A methionine on the first strand of the target, a DUF3224 domain-containing protein from Massilia glaciei, is a meeting point for side chains from the CDR1 and CDR3 loops of the starting nanobody. All structures here are computed, and each outcome is an assessment of a predicted interface, not a measurement.

Target sequence: MRVSGTFTITMKPIAPAEHAGRTAIGRISLDKQYQGALSASGKGEMMTAVTDTKGSAAYVALERITGTLAGRKGSFVVQHAGTMSAAKEKLSVVIVPDSGTEQLSGISGTLAIKIDDGQHVYVFDYLLPAPH

Starting nanobody, numbered sequentially along the chain: QVQLQESGGGLVQAGGSLRLSCAAAGRTSSIYSMGWFRQAPGKEREFVGTMSLSSGTTYYADSVKGRFIISRDNAKNTVYLQMNSLKPEDTAVYYCAALVRLRGGFFLEYYWGQGTQVTVSS

The predicted pose of the binder on its target:
């Protein structure tokens, strides 16, 4: 199953960045509202690493998504892992195995996110056990 | 690559008001949001509030809701913290923070100002 939509996001630093050495490590809270076939709130935290080399950085995050997906209620957790260098970016957002609850129990899949003309958009590729 | 300068701190009596300013310089077009934190002696730095620079949307800590207002000068990359109905518990060093988008938009870093002291006497 593949669905798409938009989201809004509020982010705030949780604590001062650790400034020891050439790489700053920071923590940022995430609060998202997903619109579309995924109509849900997302709450999580990201941990960032930003180097003194321009364009070289990484982040990881865990985010709990709670609401409805194509009419099914429940929650699940996604793991974010991203790296960036001058030449390339890679970002993976994957459902944590067995994190689905209620009508989303057994969900697996991936979430692609991007910014398109200032708009935050997602494409959600997921599998659920046979519906009833 | 982003520099932040706070101003406007000082001594004020309980029940009074004070307005802090934070001016951003450098690569300001990459700033996603600006906001405020504070640190009282012997305590951890705590979140006060933030504003998205694109939408103007604000978010506040529960302890300051209804008393503190974040605003922005659209002609400059300056944000303000209007602090009303001040209490002795609001005494702290106030820090400005900026979240900056890196290329790709989902990779972030943040910068801090040097802080400005606010002292609320009873």
């Amino acid at each position: 199953m593949r669905v798409s939509g938009t989201f809004t996001i509020t982010m705030k630093p949780i604590a001062p960045a650790e400034h020891a050495g050439r790489t700053a490590i920071g923590r940022i809270s995430l609060d998202k509202q997903y619109q579309g076939a995924l109509s849900a709130s997302g709450k999580g935290e990201m941990m960032t690493a930003v180097t003194d080399t321009k364009g070289s950085a990484a982040y990881v995050a865990l985010e709990r998504i709670t609401g409805t997906l194509a009419g099914r209620k429940g929650s699940f957790v996604v793991q974010h892992a991203g790296t960036m260098s001058a030449a390339k970016e890679k970002l993976s957002v994957v459902i944590v195995p067995d994190s689905g609850t209620e009508q989303l129990s057994g969900i697996s899949g991936t979430l692609a996110i991007k910014i398109d003309d200032g708009q935050h958009v997602y494409v959600f590729d997921y599998l659920l056990p046979a519906p009833h | 690559q982003v520099q932040l300068q706070e101003s406007g701190g000082g001594l004020v009596q309980a029940g009074g008001s004070l307005r802090l300013s934070c001016a951003a310089a450098g690569r300001t077009s990459s700033i996603y949001s600006m906001g405020w934190f504070r640190q009282a002696p012997g305590k951890e730095r705590e979140f006060v509030g933030t504003m998205s620079l694109s939408s103007g949307t604000t978010y506040y800590a529960d302890s300051v809701k209804g008393r503190f207002i974040i605003s922005r000068d659209n002609a400059k990359n300056t944000v303000y913290l209007q602090m009303n109905s001040l209490k002795p518990e609001d005494t702290a060093v106030y820090y400005c923070a900026a979240l900056v988008r890196l290329r790709g938009g989902f990779f972030l870093e943040y910068y801090w100002g040097q802080g400005t002291q606010v002292t609320v006497s009873s």

## Candidate 1: position 99

Glycine goes in place of the binder's Leu99, a CDR3 residue resting on target Met11 and Ile28. The candidate comes out far behind the starting design in the prediction. No reliable pose emerges, perhaps because glycine both removes a hydrophobic contact and loosens the base of the loop.

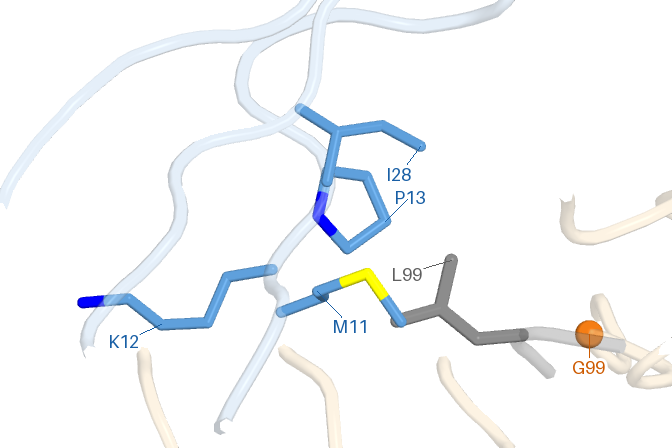
Glycine in place of Leu99 near target Met11 and Ile28, with the old side chain gray, the new residue orange and the target blue. Here and below, any dashes link polar atoms that lie close in one sampled model; the text counts only contacts that most of the models share.

## Candidate 2: positions 103 and 107

CDR3 receives lysine in place of Arg103 and tyrosine in place of Phe107. The arginine forms a salt bridge with target Glu89, touches Met84 and hydrogen-bonds to the backbone of Ser85 and Ala86. The phenylalanine lies against target Ala58, Tyr59 and Gly82 through Met84.

This is a much poorer predicted binder, with no dependable pose. Lysine has less hydrogen-bonding capacity and tyrosine's hydroxyl needs extra room, but either substitution could be responsible.

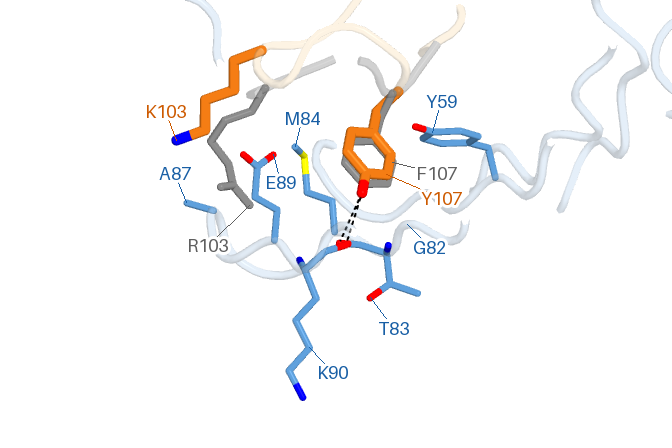
Lysine in place of Arg103 and tyrosine in place of Phe107, near target Tyr59, Met84 and Glu89.

## Candidate 3: position 107

Methionine in place of Phe107 is the sole substitution, on the patch around target Ala58 and Gly82. It scores far below the starting design, and the model cannot settle on a binding arrangement. Hydrophobicity alone seems insufficient: small target residues leave a surface that probably suits a flat ring better than a flexible chain.

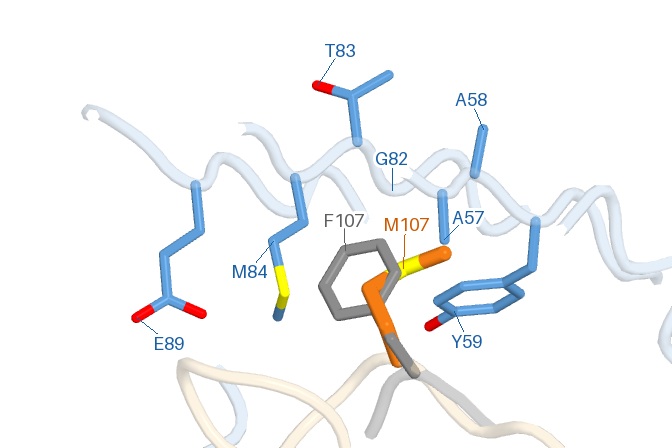
Methionine in place of Phe107, beside target Ala58, Tyr59, Gly82 and Met84.

## Candidate 4: position 106

Tyrosine goes in place of CDR3's Phe106, which contacts target Phe7, Leu91, Ile113 through Ile115, and His120. The prediction is essentially level with the starting design, which is retained.

The pose shifts, however. Tyrosine keeps target Leu91 and Ile113, reaches Ile9, Leu30, Met46, Tyr59 and His80, and hydrogen-bonds to Lys32, while binder Tyr32 loses its backbone hydrogen bond. The gains and losses appear to cancel.

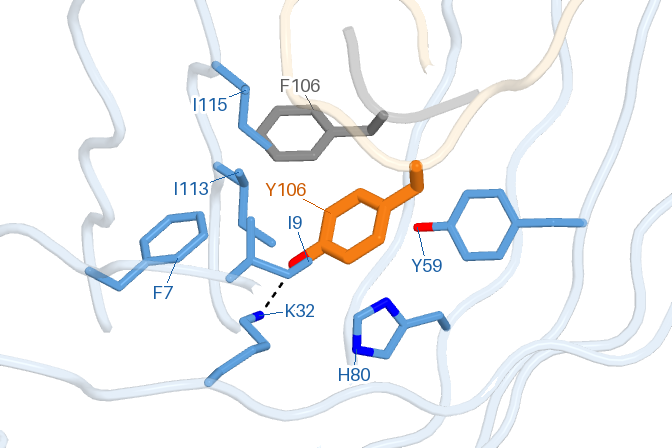
Tyrosine in place of Phe106, among target Phe7, Ile9, Lys32, Tyr59 and His80.

## Candidate 5: positions 106 and 108

This candidate has glycine in place of Phe106, the ring beside target Phe7 and Ile113, and valine in place of Leu108, which covers target Met11, Ile28 and Met46. It comes out behind in the prediction. Glycine only grazes target Met46 and Tyr59, and valine retains just Met11. Lost hydrophobic packing is the likely cost, though it cannot be divided between the two.

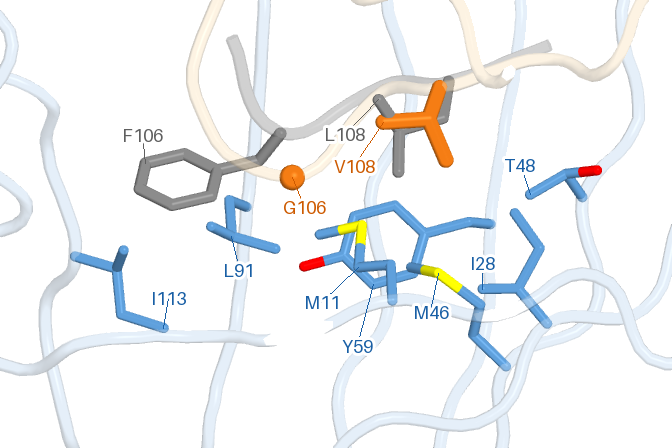
Glycine in place of Phe106 and valine in place of Leu108, near target Met11, Met46 and Ile113.

## Candidate 6: position 33

In CDR1, tyrosine goes in place of Ser33, which scarcely reaches target Met11. The candidate scores about even with the starting design and is not carried forward.

The ring meets target Pro13, Pro16 and Ala17 and hydrogen-bonds to the backbone of Ala15. But the nanobody moves, and its framework residues Phe37 and Arg45 lose their contacts with those prolines, so one set of contacts seems simply to replace another.

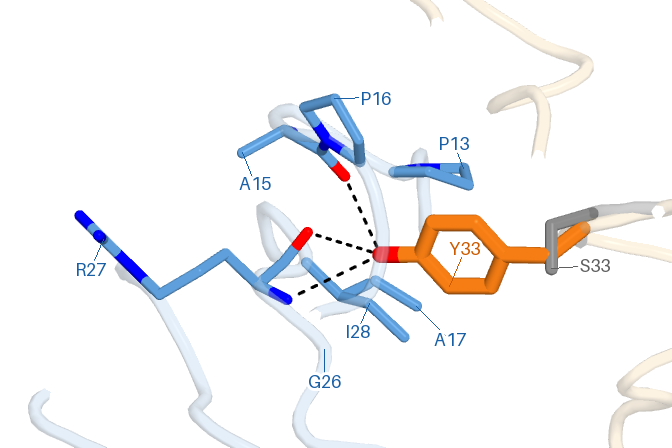
Tyrosine in place of Ser33 near target Pro13, Ala15 and Pro16, with the old binder overlaid on the new pose.

## Candidate 7: positions 32 and 109

The substitutions are glutamate in place of Tyr32 in CDR1 and arginine in place of Glu109 in CDR3. The tyrosine leans on target Met11 and hydrogen-bonds to the backbone of Ile9, while Glu109 touches target Val50.

The result is a poorer predicted binder. Both side-chain contacts survive, but the bond to Ile9 disappears, as does one from binder Tyr110 to target Ala15. Neither new charge finds a partner, which may add to the cost.

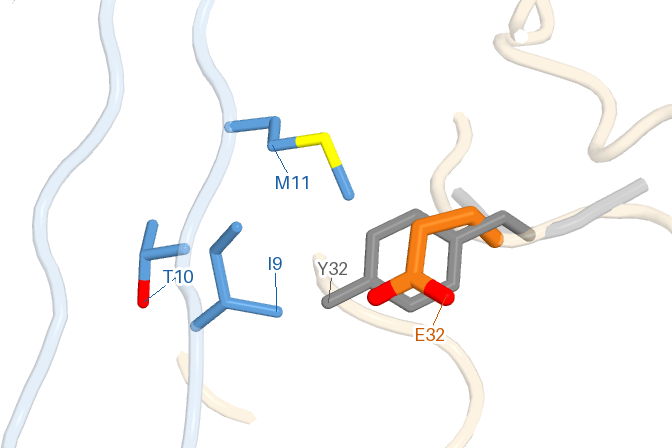
Glutamate in place of Tyr32, beside target Ile9, Thr10 and Met11.

## Candidate 8: positions 99 and 108

Isoleucine goes in place of Leu99 and phenylalanine in place of Leu108. Both leucines touch target Met11 and Ile28, and Leu108 also reaches Met46. The pair comes out ahead in the prediction and becomes the best design so far.

Both new residues stay on Met11, the isoleucine trades Ile28 for Pro13, and binder Phe107 gains target Ala57. A branched side chain and a ring may fit this nonpolar surface more closely, although neither is tested alone.

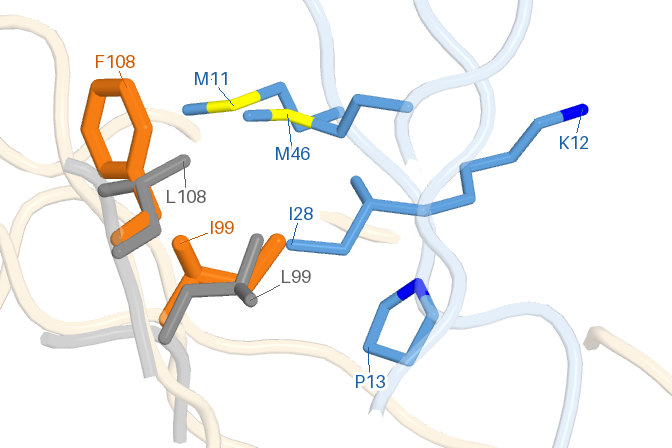
Isoleucine in place of Leu99 and phenylalanine in place of Leu108, around target Met11, Pro13 and Ile28.

## Candidate 9: position 107

Histidine goes in place of Phe107, which now spans target Ala57 through Tyr59 and Gly82 through Met84. The candidate scores far below the best design so far.

Histidine keeps most of this footprint and even hydrogen-bonds to the backbone of Gly82 and Thr83, but binder Phe106 loses target Phe7 and Arg101 loses its bond to target His120. Burying a polar ring probably costs more than the new bonds repay. Together with the methionine result, this suggests a need for a ring that is also nonpolar.

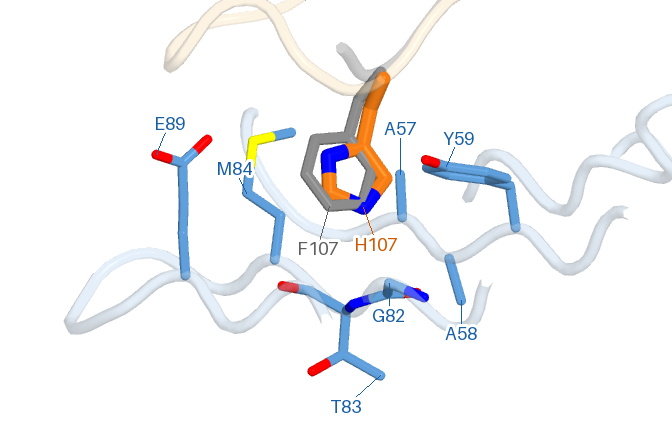
Histidine in place of Phe107, against target Ala58, Tyr59, Gly82 and Thr83.

## Candidate 10: position 105

Serine goes in place of Gly105, a CDR3 residue that just brushes target Ile115. This is a better predicted binder, and it takes over as the best design so far.

Serine makes only light contact with target Met84, Glu89 and Ile115. Binder Phe106 gains target Ile9, while Arg103 gives up its backbone hydrogen bonds and Leu102 leaves target Met84. These contacts do not clearly explain the gain; serine may restrain the loop in a useful shape.

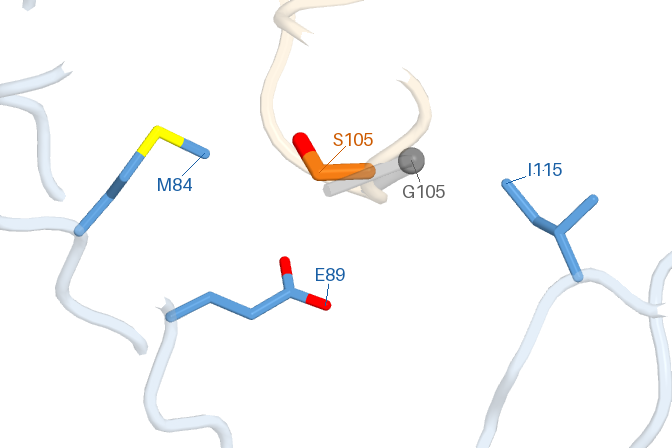
Serine in place of Gly105, near target Met84, Glu89 and Ile115.

## Candidate 11: position 103

Next is serine in place of Arg103, which by now rests only on target Ala87. The prediction hardly changes, and the best design so far keeps its arginine. Serine skims target Met84 and Ala87, and binder Leu102 returns to Met84. With its earlier salt bridge already gone, the arginine apparently contributes little.

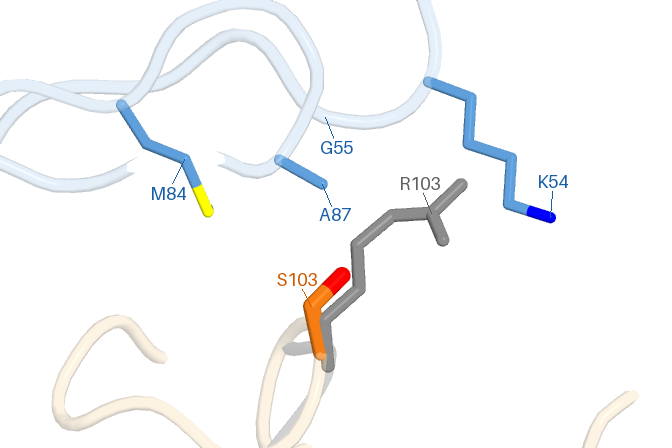
Serine in place of Arg103, near target Met84 and Ala87.

## Candidate 12: positions 99 and 106

Leucine returns in place of Ile99, which touches target Met11 and Pro13, and glutamate goes in place of Phe106, which sits among target Phe7, Ile9, Ile113 through Ile115, and His120. The candidate falls far behind in the prediction.

Leucine resumes its original contacts. Glutamate hydrogen-bonds to His120 and touches Leu91 and Ile113, but abandons Phe7, Ile9 and Ile115. A charge in this hydrophobic pocket is a plausible cause, though the reversion may contribute.

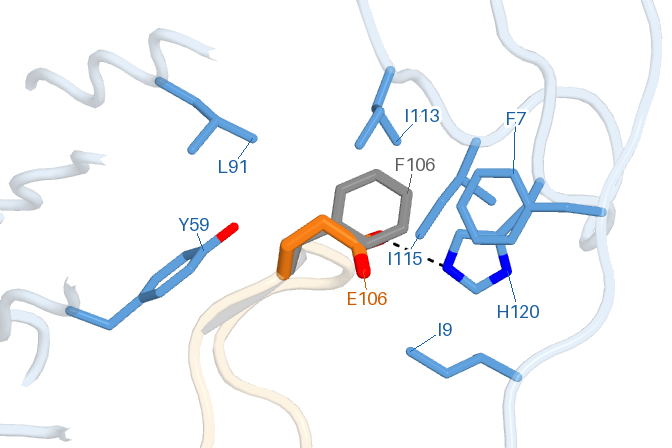
Glutamate in place of Phe106, among target Phe7, Leu91, Ile113 and His120.

## Candidate 13: position 50

In CDR2, tyrosine goes in place of Thr50, which makes glancing contact with target Thr10. It scores below the best design so far. The ring reaches target Pro13, but binder Phe108 loses target Met46 and Tyr110 loses its packing against target Arg27. The added bulk may unsettle CDR3.

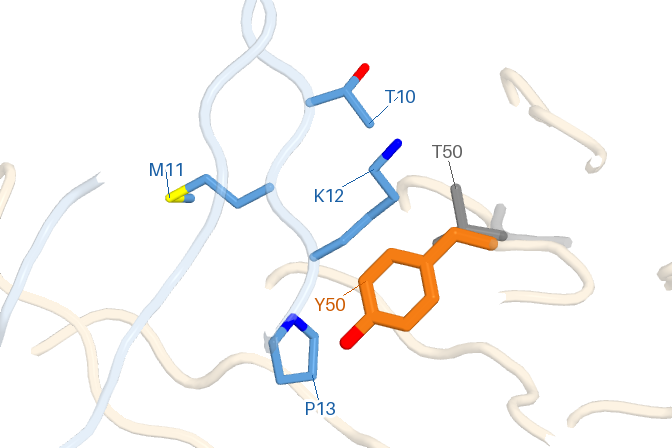
Tyrosine in place of Thr50, beside target Thr10 through Pro13.

## Candidate 14: positions 32 and 59

The binder receives arginine in place of Tyr32 and tryptophan in place of its CDR2 Tyr59. Tyr32 bonds to the backbone of target Ile9 and touches Met11 and His120, while binder Tyr59 lies on target Thr10.

This is a poorer predicted binder, and its pose shifts. Arginine moves to target Ile28 and Thr48, and tryptophan to Pro16 and Glu18. Despite a new salt bridge elsewhere, binder Phe37, Phe47 and Ile99 lose contacts along target Met11 through Pro13, which probably outweighs it.

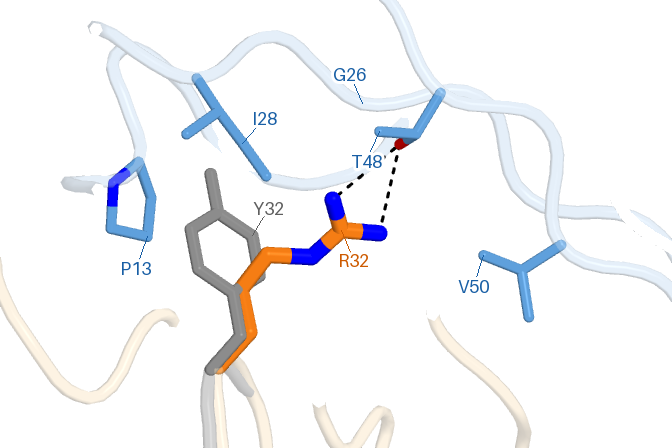
Arginine in place of Tyr32 near target Ile28 and Thr48, with the old binder overlaid on the new pose.

## Candidate 15: position 106

Histidine goes in place of Phe106, in the pocket lined by target Phe7, Ile9, Ile113 and Ile115. The candidate comes out behind in the prediction. Histidine hydrogen-bonds to target Glu89 and the backbone of Ile113 but leaves Phe7, Ile9 and Ile115. Since tyrosine held level in an earlier design, the pocket seems to favor a larger, mostly nonpolar ring.

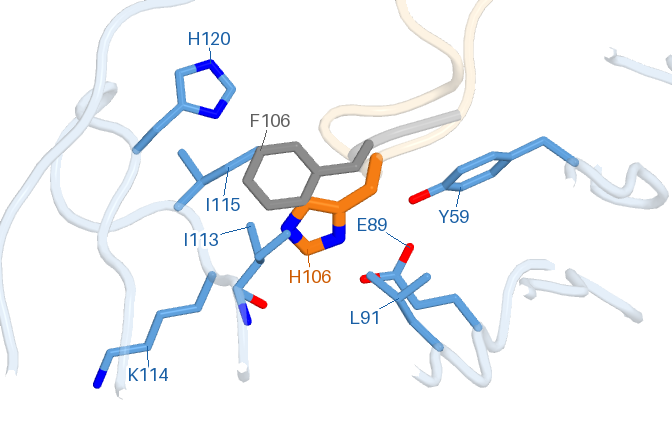
Histidine in place of Phe106, among target Phe7, Glu89, Ile113 and Ile115.

## Candidate 16: positions 54, 55 and 103

CDR2 receives glutamate in place of Ser54 and glutamine in place of Ser55, where neither serine has a lasting target contact. In CDR3, serine goes in place of Arg103, next to target Ala87. The combination scores above the best design so far and is carried forward.

Glu54 brushes target His120, Gln55 brushes Thr8, and Ser103 settles against Met84. Serine at 103 alone made little difference, which points to the CDR2 pair or to the combination, but such light contacts leave the reason uncertain.

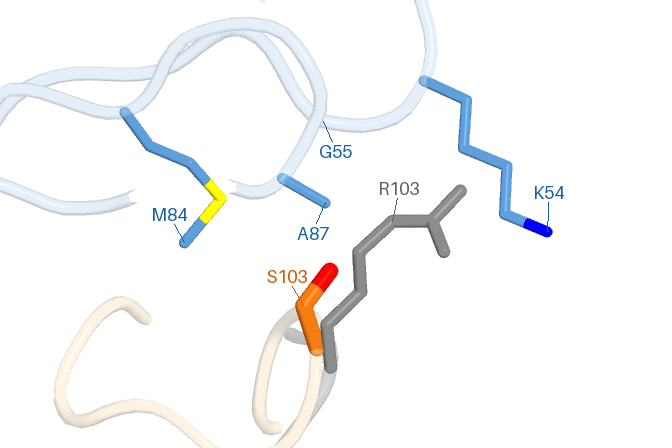
Serine in place of Arg103, near target Met84 and Ala87.

## What the predictions favor

Candidate 16 is the best design overall, a far better predicted binder than the start, with a confidently modelled interface. It carries Glu54, Gln55, Ile99, Ser103, Ser105 and Phe108.

Final sequence: QVQLQESGGGLVQAGGSLRLSCAAAGRTSSIYSMGWFRQAPGKEREFVGTMSLEQGTTYYADSVKGRFIISRDNAKNTVYLQMNSLKPEDTAVYYCAAIVRLSGSFFFEYYWGQGTQVTVSS

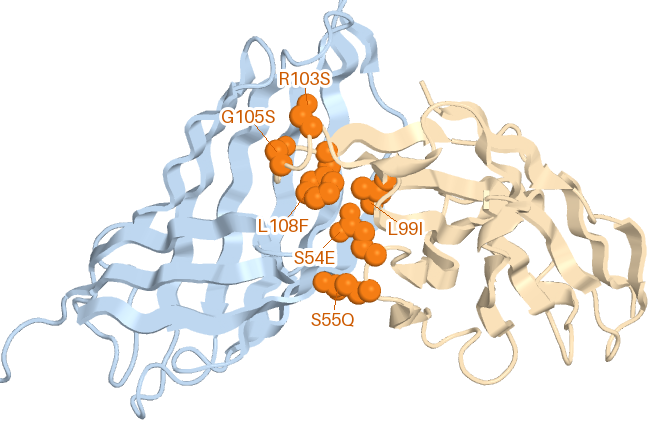
The final complex, with the target pale blue, the binder pale orange and the side chains that differ from the start as orange spheres.

The predictions favor an interface carried by hydrophobic CDR3 side chains. Binder position 107 does best with phenylalanine, over target Ala58 and Gly82. Position 106 suits phenylalanine near target Phe7 and Ile113, with tyrosine tolerated in a shifted pose. Isoleucine at 99 and phenylalanine at 108 are favored as a pair over target Met11. Binder Tyr32 and Tyr110 supply both packing and hydrogen bonds to the target backbone, although Tyr110 is never varied.

At the margins, the models prefer serine to glycine at 105, accept serine at 103 and accommodate longer polar residues at 54 and 55. They disfavor glycine at 99, methionine at 107, histidine at either 106 or 107, and tyrosine at 50. Designs with a charge at 32 or 106, or glycine at 106, also fare worse, though always alongside another substitution. On this target, a new hydrogen bond is not expected to make up for lost nonpolar packing.